# Designing a minibinder for a Nocardioides winged helix-turn-helix protein

A tryptophan on one of the target's helices is the landmark of this binding site, its broad aromatic ring set beside a valine and a histidine, with lysines and arginines nearby. The target is a winged helix-turn-helix domain-containing protein from Nocardioides, and the sequence may represent just one domain. All structures and binding effects described here come from computation, and none is an experimental observation.

Target sequence: MLAVQDVRLDPTSRQVWRGDREIRLSRKEFQLLHALMARPGDIVTRGELMADVWQTSFYTNSKTIDVHLGWLRRKLGDDPRKPTLITTHRGRGLRFEPVGDPVAR

Starting minibinder, 89 residues: SEEERRRRRREKLDRVEQRVDRELEILFAKVDLLVEEGGGEEAFERALRRFLRFVRREARKVLPEEERREFEEDYAGLYHTYRRLVRRR

Co-folded model of the target and the binder:
């Protein structure tokens, strides 16, 4: 069981919760979230995500990460304009934030 | 057993999602090409419609009707997401 902020993820059952609400995710959305929550606070590179989640060195499809991230954020209720769970760090990768940040953007 | 039936159903869904993800990557490769060449919004729309038909067929194999709509909804939204990318501003 991984828990970061109010998000809980059970790798065995493939269940995810935001607070007390269970979130249904697709296989890829779950794998993307799991990869990020396994290293909270760390930037996970797009290459690492392609290797770990999509199991490919085929980088021409980096848009697949962004599409699945958009779906994942929507299902988690994470506003892409002001994200508090998953942040994008251009040129570096994605990070699951270990704490919510109410301070200005 | 009932538990074994549920497990087999989840495995079928996983395989469908894998096939859909592979086809989605093919669609993204076409989008990359169209963006680089600066054309083909009609070609993208045809590719997206073909992809969505594929998603619908695959979902029918494993999901009841009420769950199919939810499964398909995200893929249908790709039209709006990628229209801006293909059209170039």
């Amino acid at each position: 069981m991984l828990a970061v902020q109010d998000v809980r993820l059970d790798p065995t059952s493939r269940q995810v919760w935001r607070g007390d609400r269970e979130i249904r995710l697709s296989r890829k959305e779950f794998q993307l979230l799991h990869a990020l929550m396994a290293r909270p606070g760390d930037i996970v590179t797009r290459g690492e995500l392609m290797a770990d989640v999509w199991q490919t060195s085929f980088y021409t499809n980096s848009k697949t990460i962004d599409v699945h991230l958009g779906w994942l954020r929507r299902k988690l209720g994470d506003d892409p304009r002001k994200p508090t769970l998953i942040t994008t760090h251009r040129g570096r990768g994605l990070r699951f934030e270990p704490v919510g940040d109410p301070v200005a953007r | 057993s009932e538990e074994e039936r549920r497990r087999r159903r989840r495995e079928k869904l996983d395989r469908v999602e894998q096939r859909v993800d592979r086809e989605l990557e093919i669609l993204f490769a076409k989008v990359d090409l169209l963006v680089e060449e600066g054309g083909g919004e009609e070609a993208f729309e045809r590719a997206l419609r073909r992809f969505l038909r594929f998603v619908r067929r695959e979902a029918r194999k494993v999901l009841p009707e009420e769950e199919r709509r939810e499964f398909e909804e995200d893929y249908a939204g790709l039209y709006h997401t990628y229209r801006r990318l293909v059209r170039r501003r």

The binder meets the target with its first and third helices. Helix 1 runs from target Arg14 and Arg27 toward Lys63, while helix 3 lies against target Val67 and Trp71. Each candidate carries one mutation in the binder and is compared with the current lead, the best design so far.

1. How does the candidate changing glutamate 67 to glutamine compare with the starting design in predicted affinity? Prediction: It matches it closely. This helix 3 position has no steady contact with the target as either an acid or an amide, which probably explains why its charge matters little. The starting design remains the current lead.

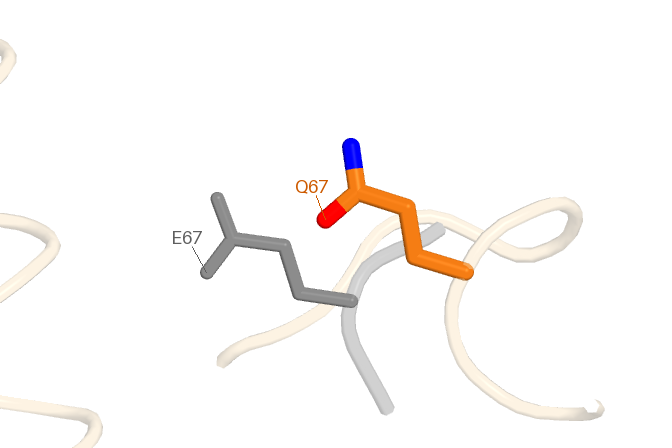
Binder glutamate 67 to glutamine, with the old side chain gray and the new one orange; target residues, blue in these close-ups, are too distant to appear here. In every panel, a dashed line is a polar contact in that particular model; a bond that most other predictions lack is treated as absent in the text.

2. Gain, loss or no change from mutating tyrosine 75 to aspartate? Prediction: A large loss. Binder Tyr75, on helix 3, rests against target Trp71, whereas the aspartate candidate cannot be placed reliably on the target. A short, charged side chain is probably a poor substitute for a ring that covers part of the tryptophan. Tyrosine stays.

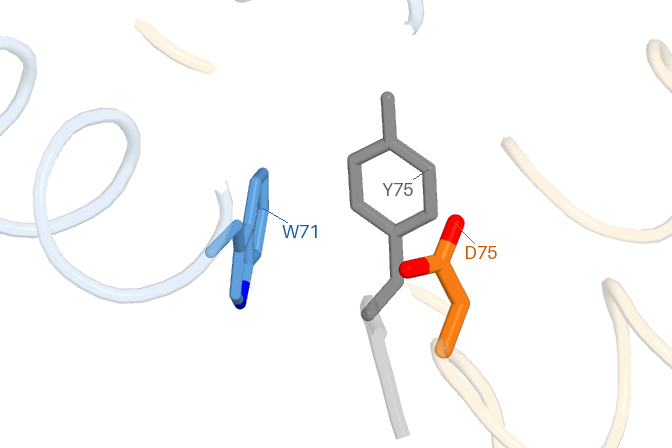
Binder tyrosine 75 to aspartate, overlaid on the earlier design's pose, beside target Trp71.

3. Does changing glutamate 25 to tyrosine enhance predicted affinity over the current lead? Prediction: No, it is comparable. On helix 1, binder Glu25 only grazes target Trp54 and Asn61. Tyrosine brushes target Met50, Thr56, Asn61 and Thr64, apparently finding no snug seat for its ring. The mutation is not kept.

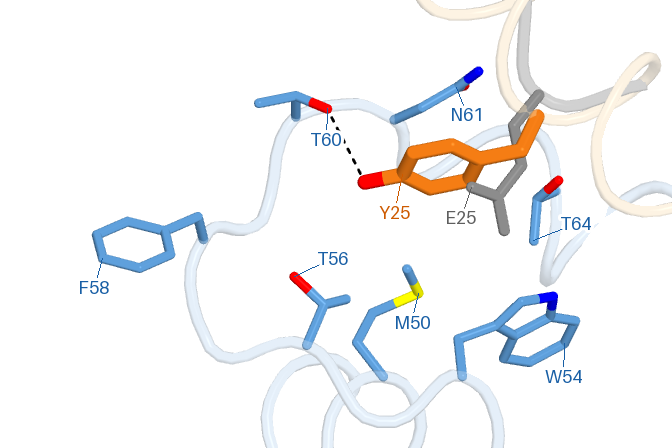
Binder glutamate 25 to tyrosine, among target residues including Met50, Trp54, Thr56, Asn61 and Thr64.

4. How does the candidate with phenylalanine 28 mutated to leucine compare with the current lead? Prediction: It outperforms the lead. Both side chains reach from helix 1 to lie against target Lys63, Thr64 and Val67, so the contacts alone do not explain the gain. The smaller, branched leucine may fit this surface more comfortably while keeping it covered. Binder Leu28 is carried forward.

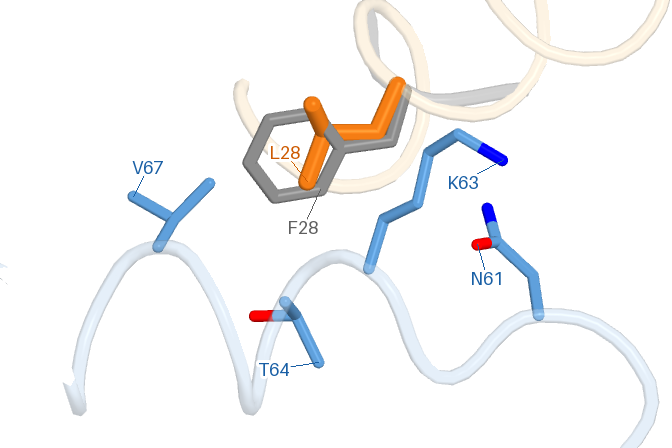
Binder phenylalanine 28 to leucine, with target Asn61, Lys63, Thr64 and Val67.

5. Gain, loss or no change from leucine 24 to tyrosine? Prediction: A large loss. Binder Leu24, on helix 1, sits against target Trp71, and with tyrosine no dependable model of the complex emerges. The longer, rigid ring and its hydroxyl may be hard to accommodate between the two proteins. Leucine is retained.

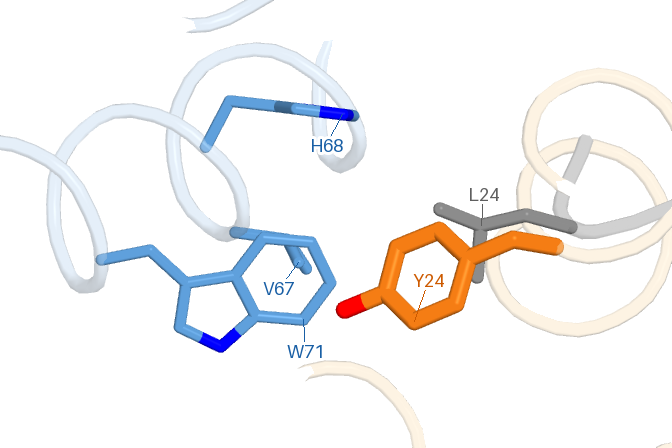
Binder leucine 24 to tyrosine, superimposed on the earlier design's pose, with target Val67, His68 and Trp71.

6. Does mutating leucine 24 to alanine enhance modelled affinity? Prediction: No, it is greatly diminished. Leucine reaches target Trp71, but the alanine candidate has no well-defined placement and is dropped. A lone methyl group probably leaves a gap beside the tryptophan. Together with the tyrosine result, this suggests that the position needs a particular size and shape.

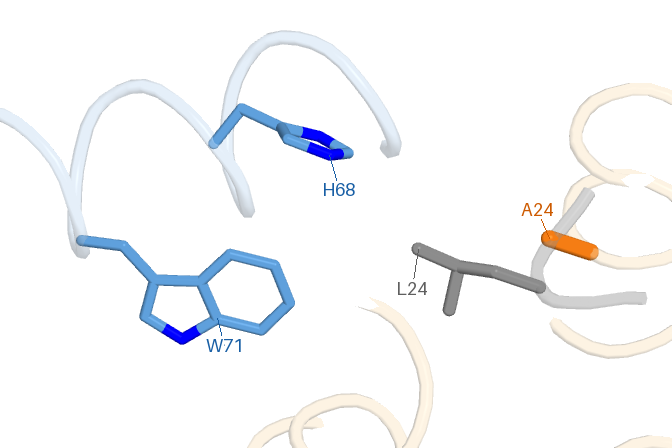
Binder leucine 24 to alanine, near target His68 and Trp71.

7. Where does the glutamate 17 to arginine candidate stand against the current lead? Prediction: It falls far short. Binder Glu17, on helix 1, lies against target Ser26 and hydrogen bonds to the backbone of target Arg27. With arginine, the binding arrangement becomes uncertain. A carboxylate can accept a hydrogen bond from a backbone amide, whereas arginine's side chain cannot, and its positive charge probably suits this basic patch poorly. Glutamate stays.

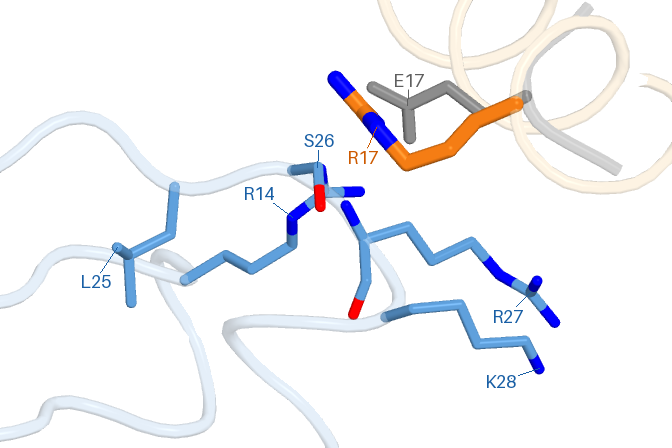
Binder glutamate 17 to arginine, overlaid on the earlier design's pose, with target Arg14, Leu25, Ser26, Arg27 and Lys28.

8. Gain, loss or no change from valine 31 to glycine? Prediction: Essentially no change. Binder Val31, on helix 1, leans on target Lys63, and glycine keeps no steady contact. Binder Leu28 also loses its packing with that lysine, while binder Leu85 comes to rest on target Asp66. These shifts may offset one another, or the valine contact may simply be minor. The lead keeps valine.

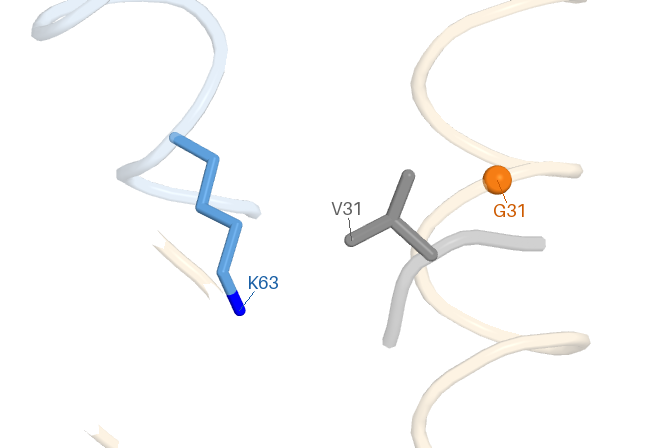
Binder valine 31 to glycine, beside target Lys63.

9. Does the tyrosine 75 to tryptophan candidate show enhanced predicted affinity? Prediction: No, it is sharply diminished. The contact between binder Tyr75 and target Trp71 gives way to a complex that cannot be modelled with confidence. Aromatic character alone seems insufficient, perhaps because the double ring is too bulky for this space. The mutation is discarded.

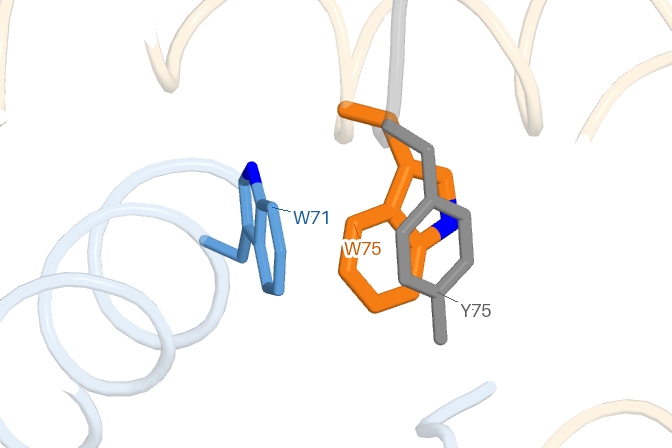
Binder tyrosine 75 to tryptophan, next to target Trp71.

10. How does changing tyrosine 75 to methionine compare with keeping the current lead? Prediction: The candidate falls short. Methionine still lies against target Trp71, but binder Asp74 loses its packing there, as does binder Gln18 with target Arg27. Binder Leu24 and Leu28 gain contacts with target Val67 and Asn61, respectively, and binder Arg88 approaches the like charge of target Arg90. A flexible, nonpolar chain seems to replace the tyrosine ring only in part, and it is not adopted.

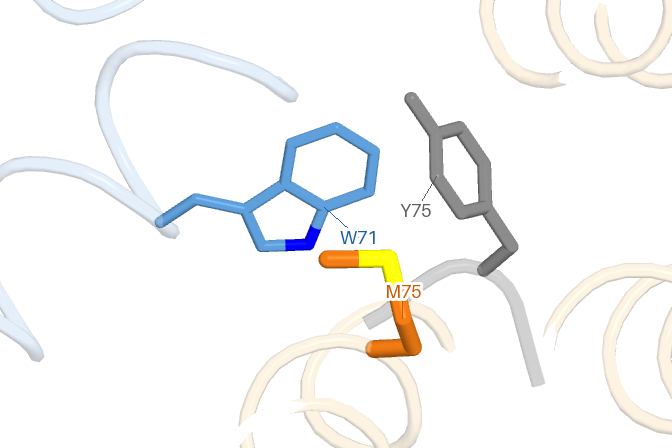
Binder tyrosine 75 to methionine, with target Trp71.

11. Gain, loss or no change from tyrosine 75 to serine? Prediction: A large loss. Serine scarcely reaches target Trp71, where tyrosine makes close contact. Binder Leu24 picks up target Val67, while binder Gln18 loses target Arg27. The substitutions tried here suggest that both nonpolar surface and the shape of the ring matter, and binder Tyr75 stays.

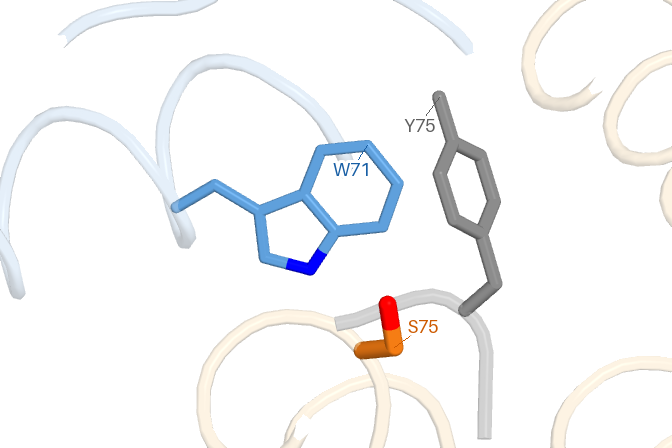
Binder tyrosine 75 to serine, shown with target Trp71.

12. Does mutating glutamate 25 to serine enhance computed affinity over the current lead? Prediction: Yes, it is enhanced. In the lead, binder Glu25 skims target Trp54 and Thr64, and serine skims only the threonine. One helical turn away, binder Asp21 gains a hydrogen bond to target Trp54, although binder Gln18 loses its contact with target Arg27. The benefit may be indirect, with a small, neutral neighbour letting the aspartate settle into place. Binder Ser25 joins Leu28 in the new lead.

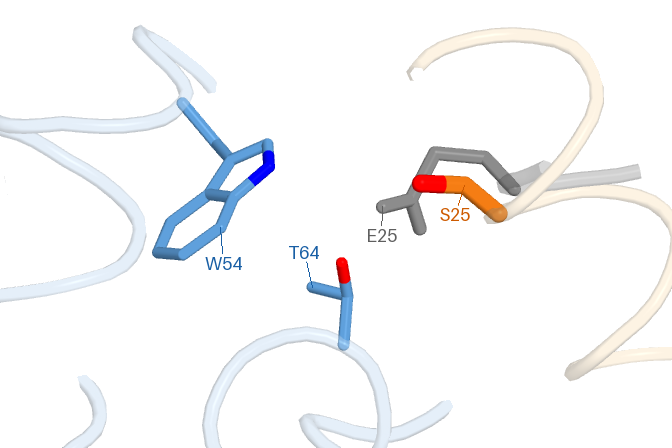
Binder glutamate 25 to serine, near target Trp54 and Thr64.

13. How does the threonine 81 to lysine candidate compare with the current lead in expected affinity? Prediction: It outperforms the lead. Binder Thr81, on helix 3, has no lasting contact with the target, whereas lysine reaches target Val67. Binder Tyr82 also regains the packing on target Lys63 and Val67 seen in the starting design, and binder Asp32 settles against target Asn61. Lysine's long hydrocarbon stem probably helps cover the valine while its charged tip can stay in water. Binder Lys81 is carried forward.

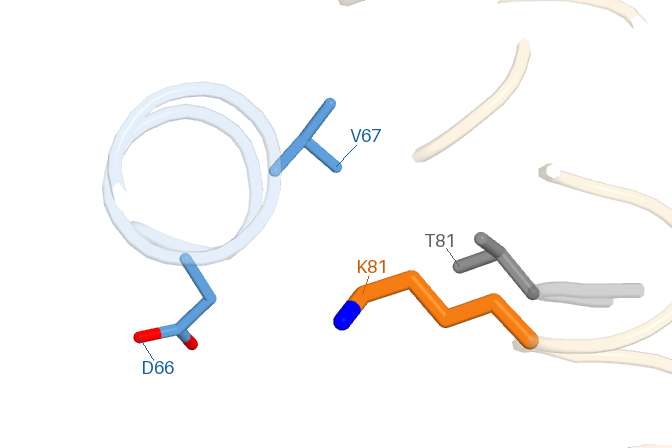
Binder threonine 81 to lysine, with target Asp66 and Val67.

14. Gain, loss or no change from aspartate 74 to phenylalanine? Prediction: A large loss. Binder Asp74, on helix 3, touches target Trp71 and forms a salt bridge with target Arg74, though it also lies near the negative charge of target Glu29. The phenylalanine candidate finds no convincing position. Losing the salt bridge, adding bulk, or both may outweigh any relief from repulsion. Aspartate is retained.

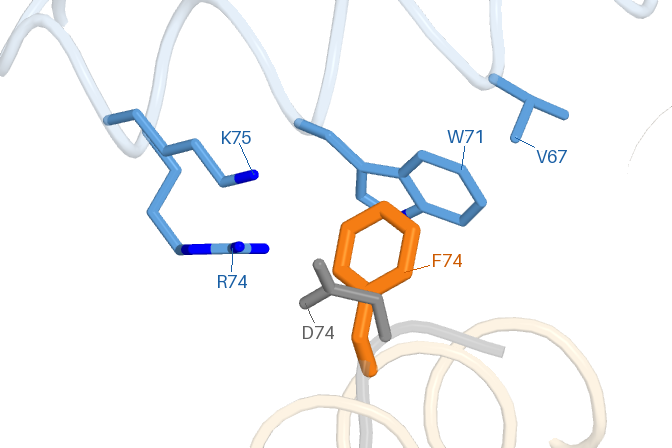
Binder aspartate 74 to phenylalanine, superimposed on the earlier design's pose, with target Val67, Trp71, Arg74 and Lys75.

15. Does changing serine 25 to glutamine enhance predicted affinity? Prediction: No, it is comparable. Binder Ser25 lightly touches target Thr64, and glutamine adds only a glancing contact with target Trp54. Since glutamine is about the size of glutamate, the earlier gain may owe more to removing the charge than to shrinking the side chain. Neutrality may not be enough, however, as bulky tyrosine brings no gain in the starting design. Serine stays.

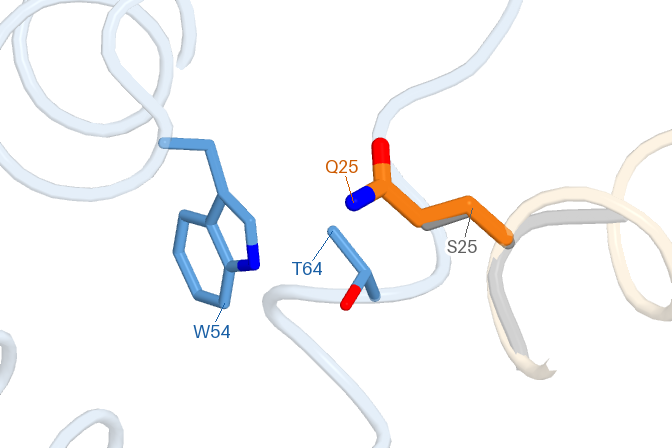
Binder serine 25 to glutamine, beside target Trp54 and Thr64.

16. How does the leucine 24 to phenylalanine candidate fare against the current lead? Prediction: It falls far short. In this lead, binder Leu24 makes only light contact with target Thr64, Val67, His68 and Trp71, yet phenylalanine leaves the complex without a reliable arrangement. Phenylalanine lacks tyrosine's hydroxyl, so the ring itself is the likelier obstacle in both cases. The lead is unchanged.

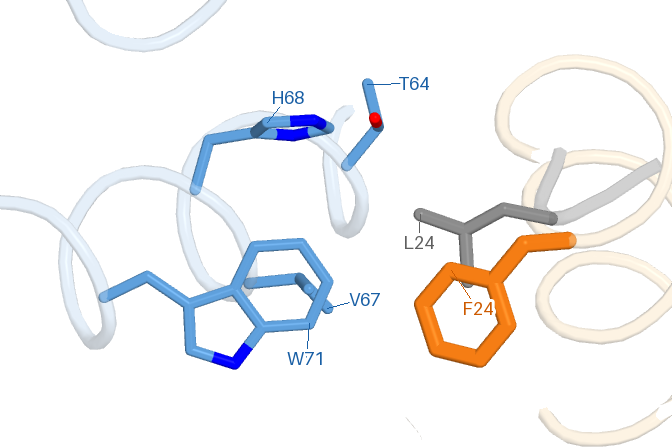
Binder leucine 24 to phenylalanine, overlaid on the earlier design's pose, with target Thr64, Val67, His68 and Trp71.

17. Gain, loss or no change from arginine 15 to alanine? Prediction: No appreciable change. Neither side chain at this helix 1 position engages the target steadily, so trimming the arginine probably takes nothing from the interface. The mutation is not carried forward.

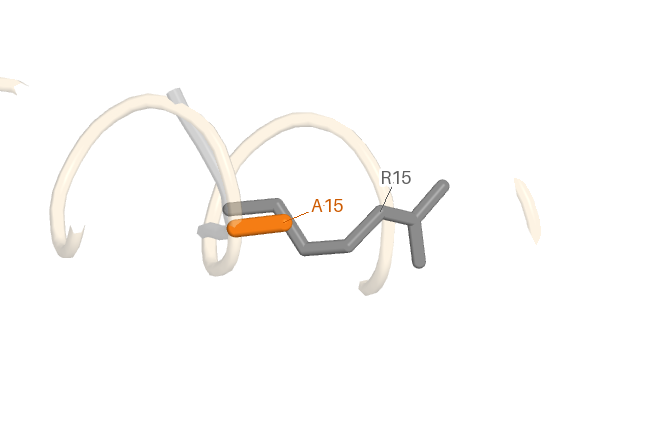
Binder arginine 15 to alanine, with no target residue near enough to be drawn.

18. Does the leucine 24 to lysine candidate show enhanced modelled affinity? Prediction: No, it is greatly diminished. Leucine sits lightly among target Thr64, Val67, His68 and Trp71, while the lysine candidate cannot be positioned with any certainty. Placing a charge in these largely nonpolar surroundings probably means shedding water without gaining a suitable partner. Leucine stays.

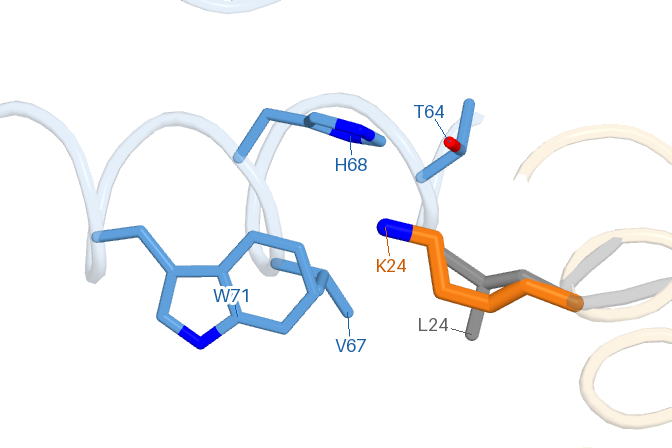
Binder leucine 24 to lysine, placed on the earlier design's pose, among target Thr64, Val67, His68 and Trp71.

19. How does the aspartate 74 to leucine candidate compare with the current lead in predicted affinity? Prediction: It falls far short. Binder Asp74 both touches target Trp71 and pairs with target Arg74, and with leucine no trustworthy complex is obtained. Leucine is smaller than phenylalanine yet fares similarly, which points to the missing carboxylate as a likely shared cause. The mutation is rejected.

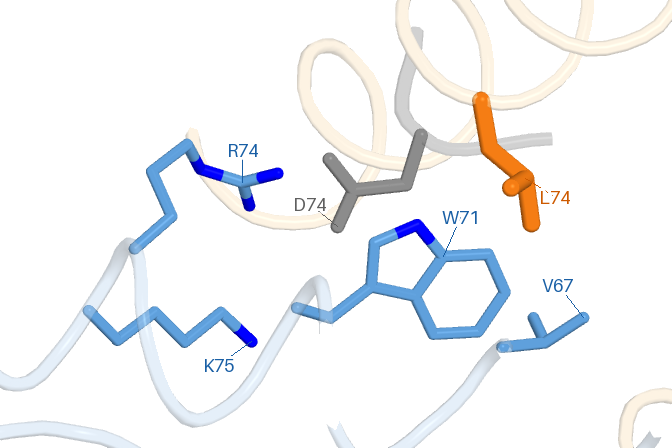
Binder aspartate 74 to leucine, overlaid on the earlier design's pose, with target Val67, Trp71, Arg74 and Lys75.

The best design overall is candidate 13, which combines phenylalanine 28 to leucine, glutamate 25 to serine and threonine 81 to lysine. It is predicted to bind far better than the starting design, and its interface is modelled with confidence.

Final sequence: SEEERRRRRREKLDRVEQRVDRELSILLAKVDLLVEEGGGEEAFERALRRFLRFVRREARKVLPEEERREFEEDYAGLYHKYRRLVRRR

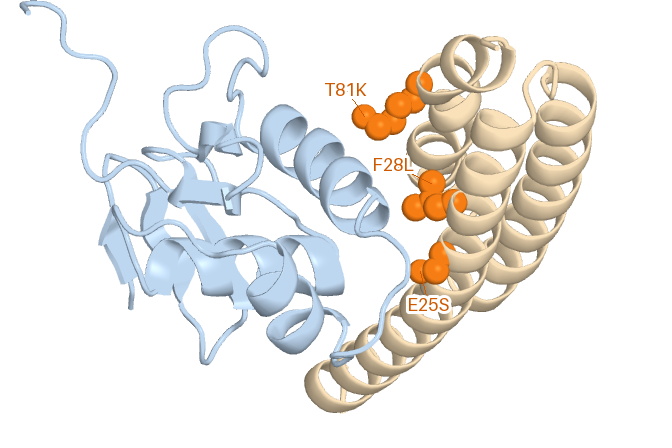
The whole final complex, with the target pale blue, the binder pale orange and the side chains that differ from the start shown as orange spheres.

The predictions favor a binder that closely fits the target helix bearing Val67 and Trp71. At binder position 24 they prefer leucine to smaller, aromatic or charged replacements. At position 75 they prefer tyrosine, with methionine worse and aspartate, serine and tryptophan far worse. Leucine suits binder position 28 better than phenylalanine, and the long lysine at position 81 joins binder Leu78 and Tyr82 around target Val67.

Around this core, the predictions favor acidic side chains facing a largely basic rim. Binder Glu17 hydrogen bonds to the backbone of target Arg27, and binder Asp74 pairs with target Arg74. In the final model, binder Asp14 also forms salt bridges with target Arg14 and Arg27, binder Asp21 hydrogen bonds to target Trp54 and His68, and binder Asp32 engages target Asn61 and Lys63, though no mutation tests these three aspartates. A neutral, polar serine or glutamine suits binder position 25, while positions 15, 31 and 67 tolerate the mutations tried.

The changes to avoid, on these predictions, are reversing the charge at binder position 17, trading the acid at position 74 for a hydrophobic side chain, and departing from the size and shape of binder Leu24 and Tyr75 beside the target's Trp71.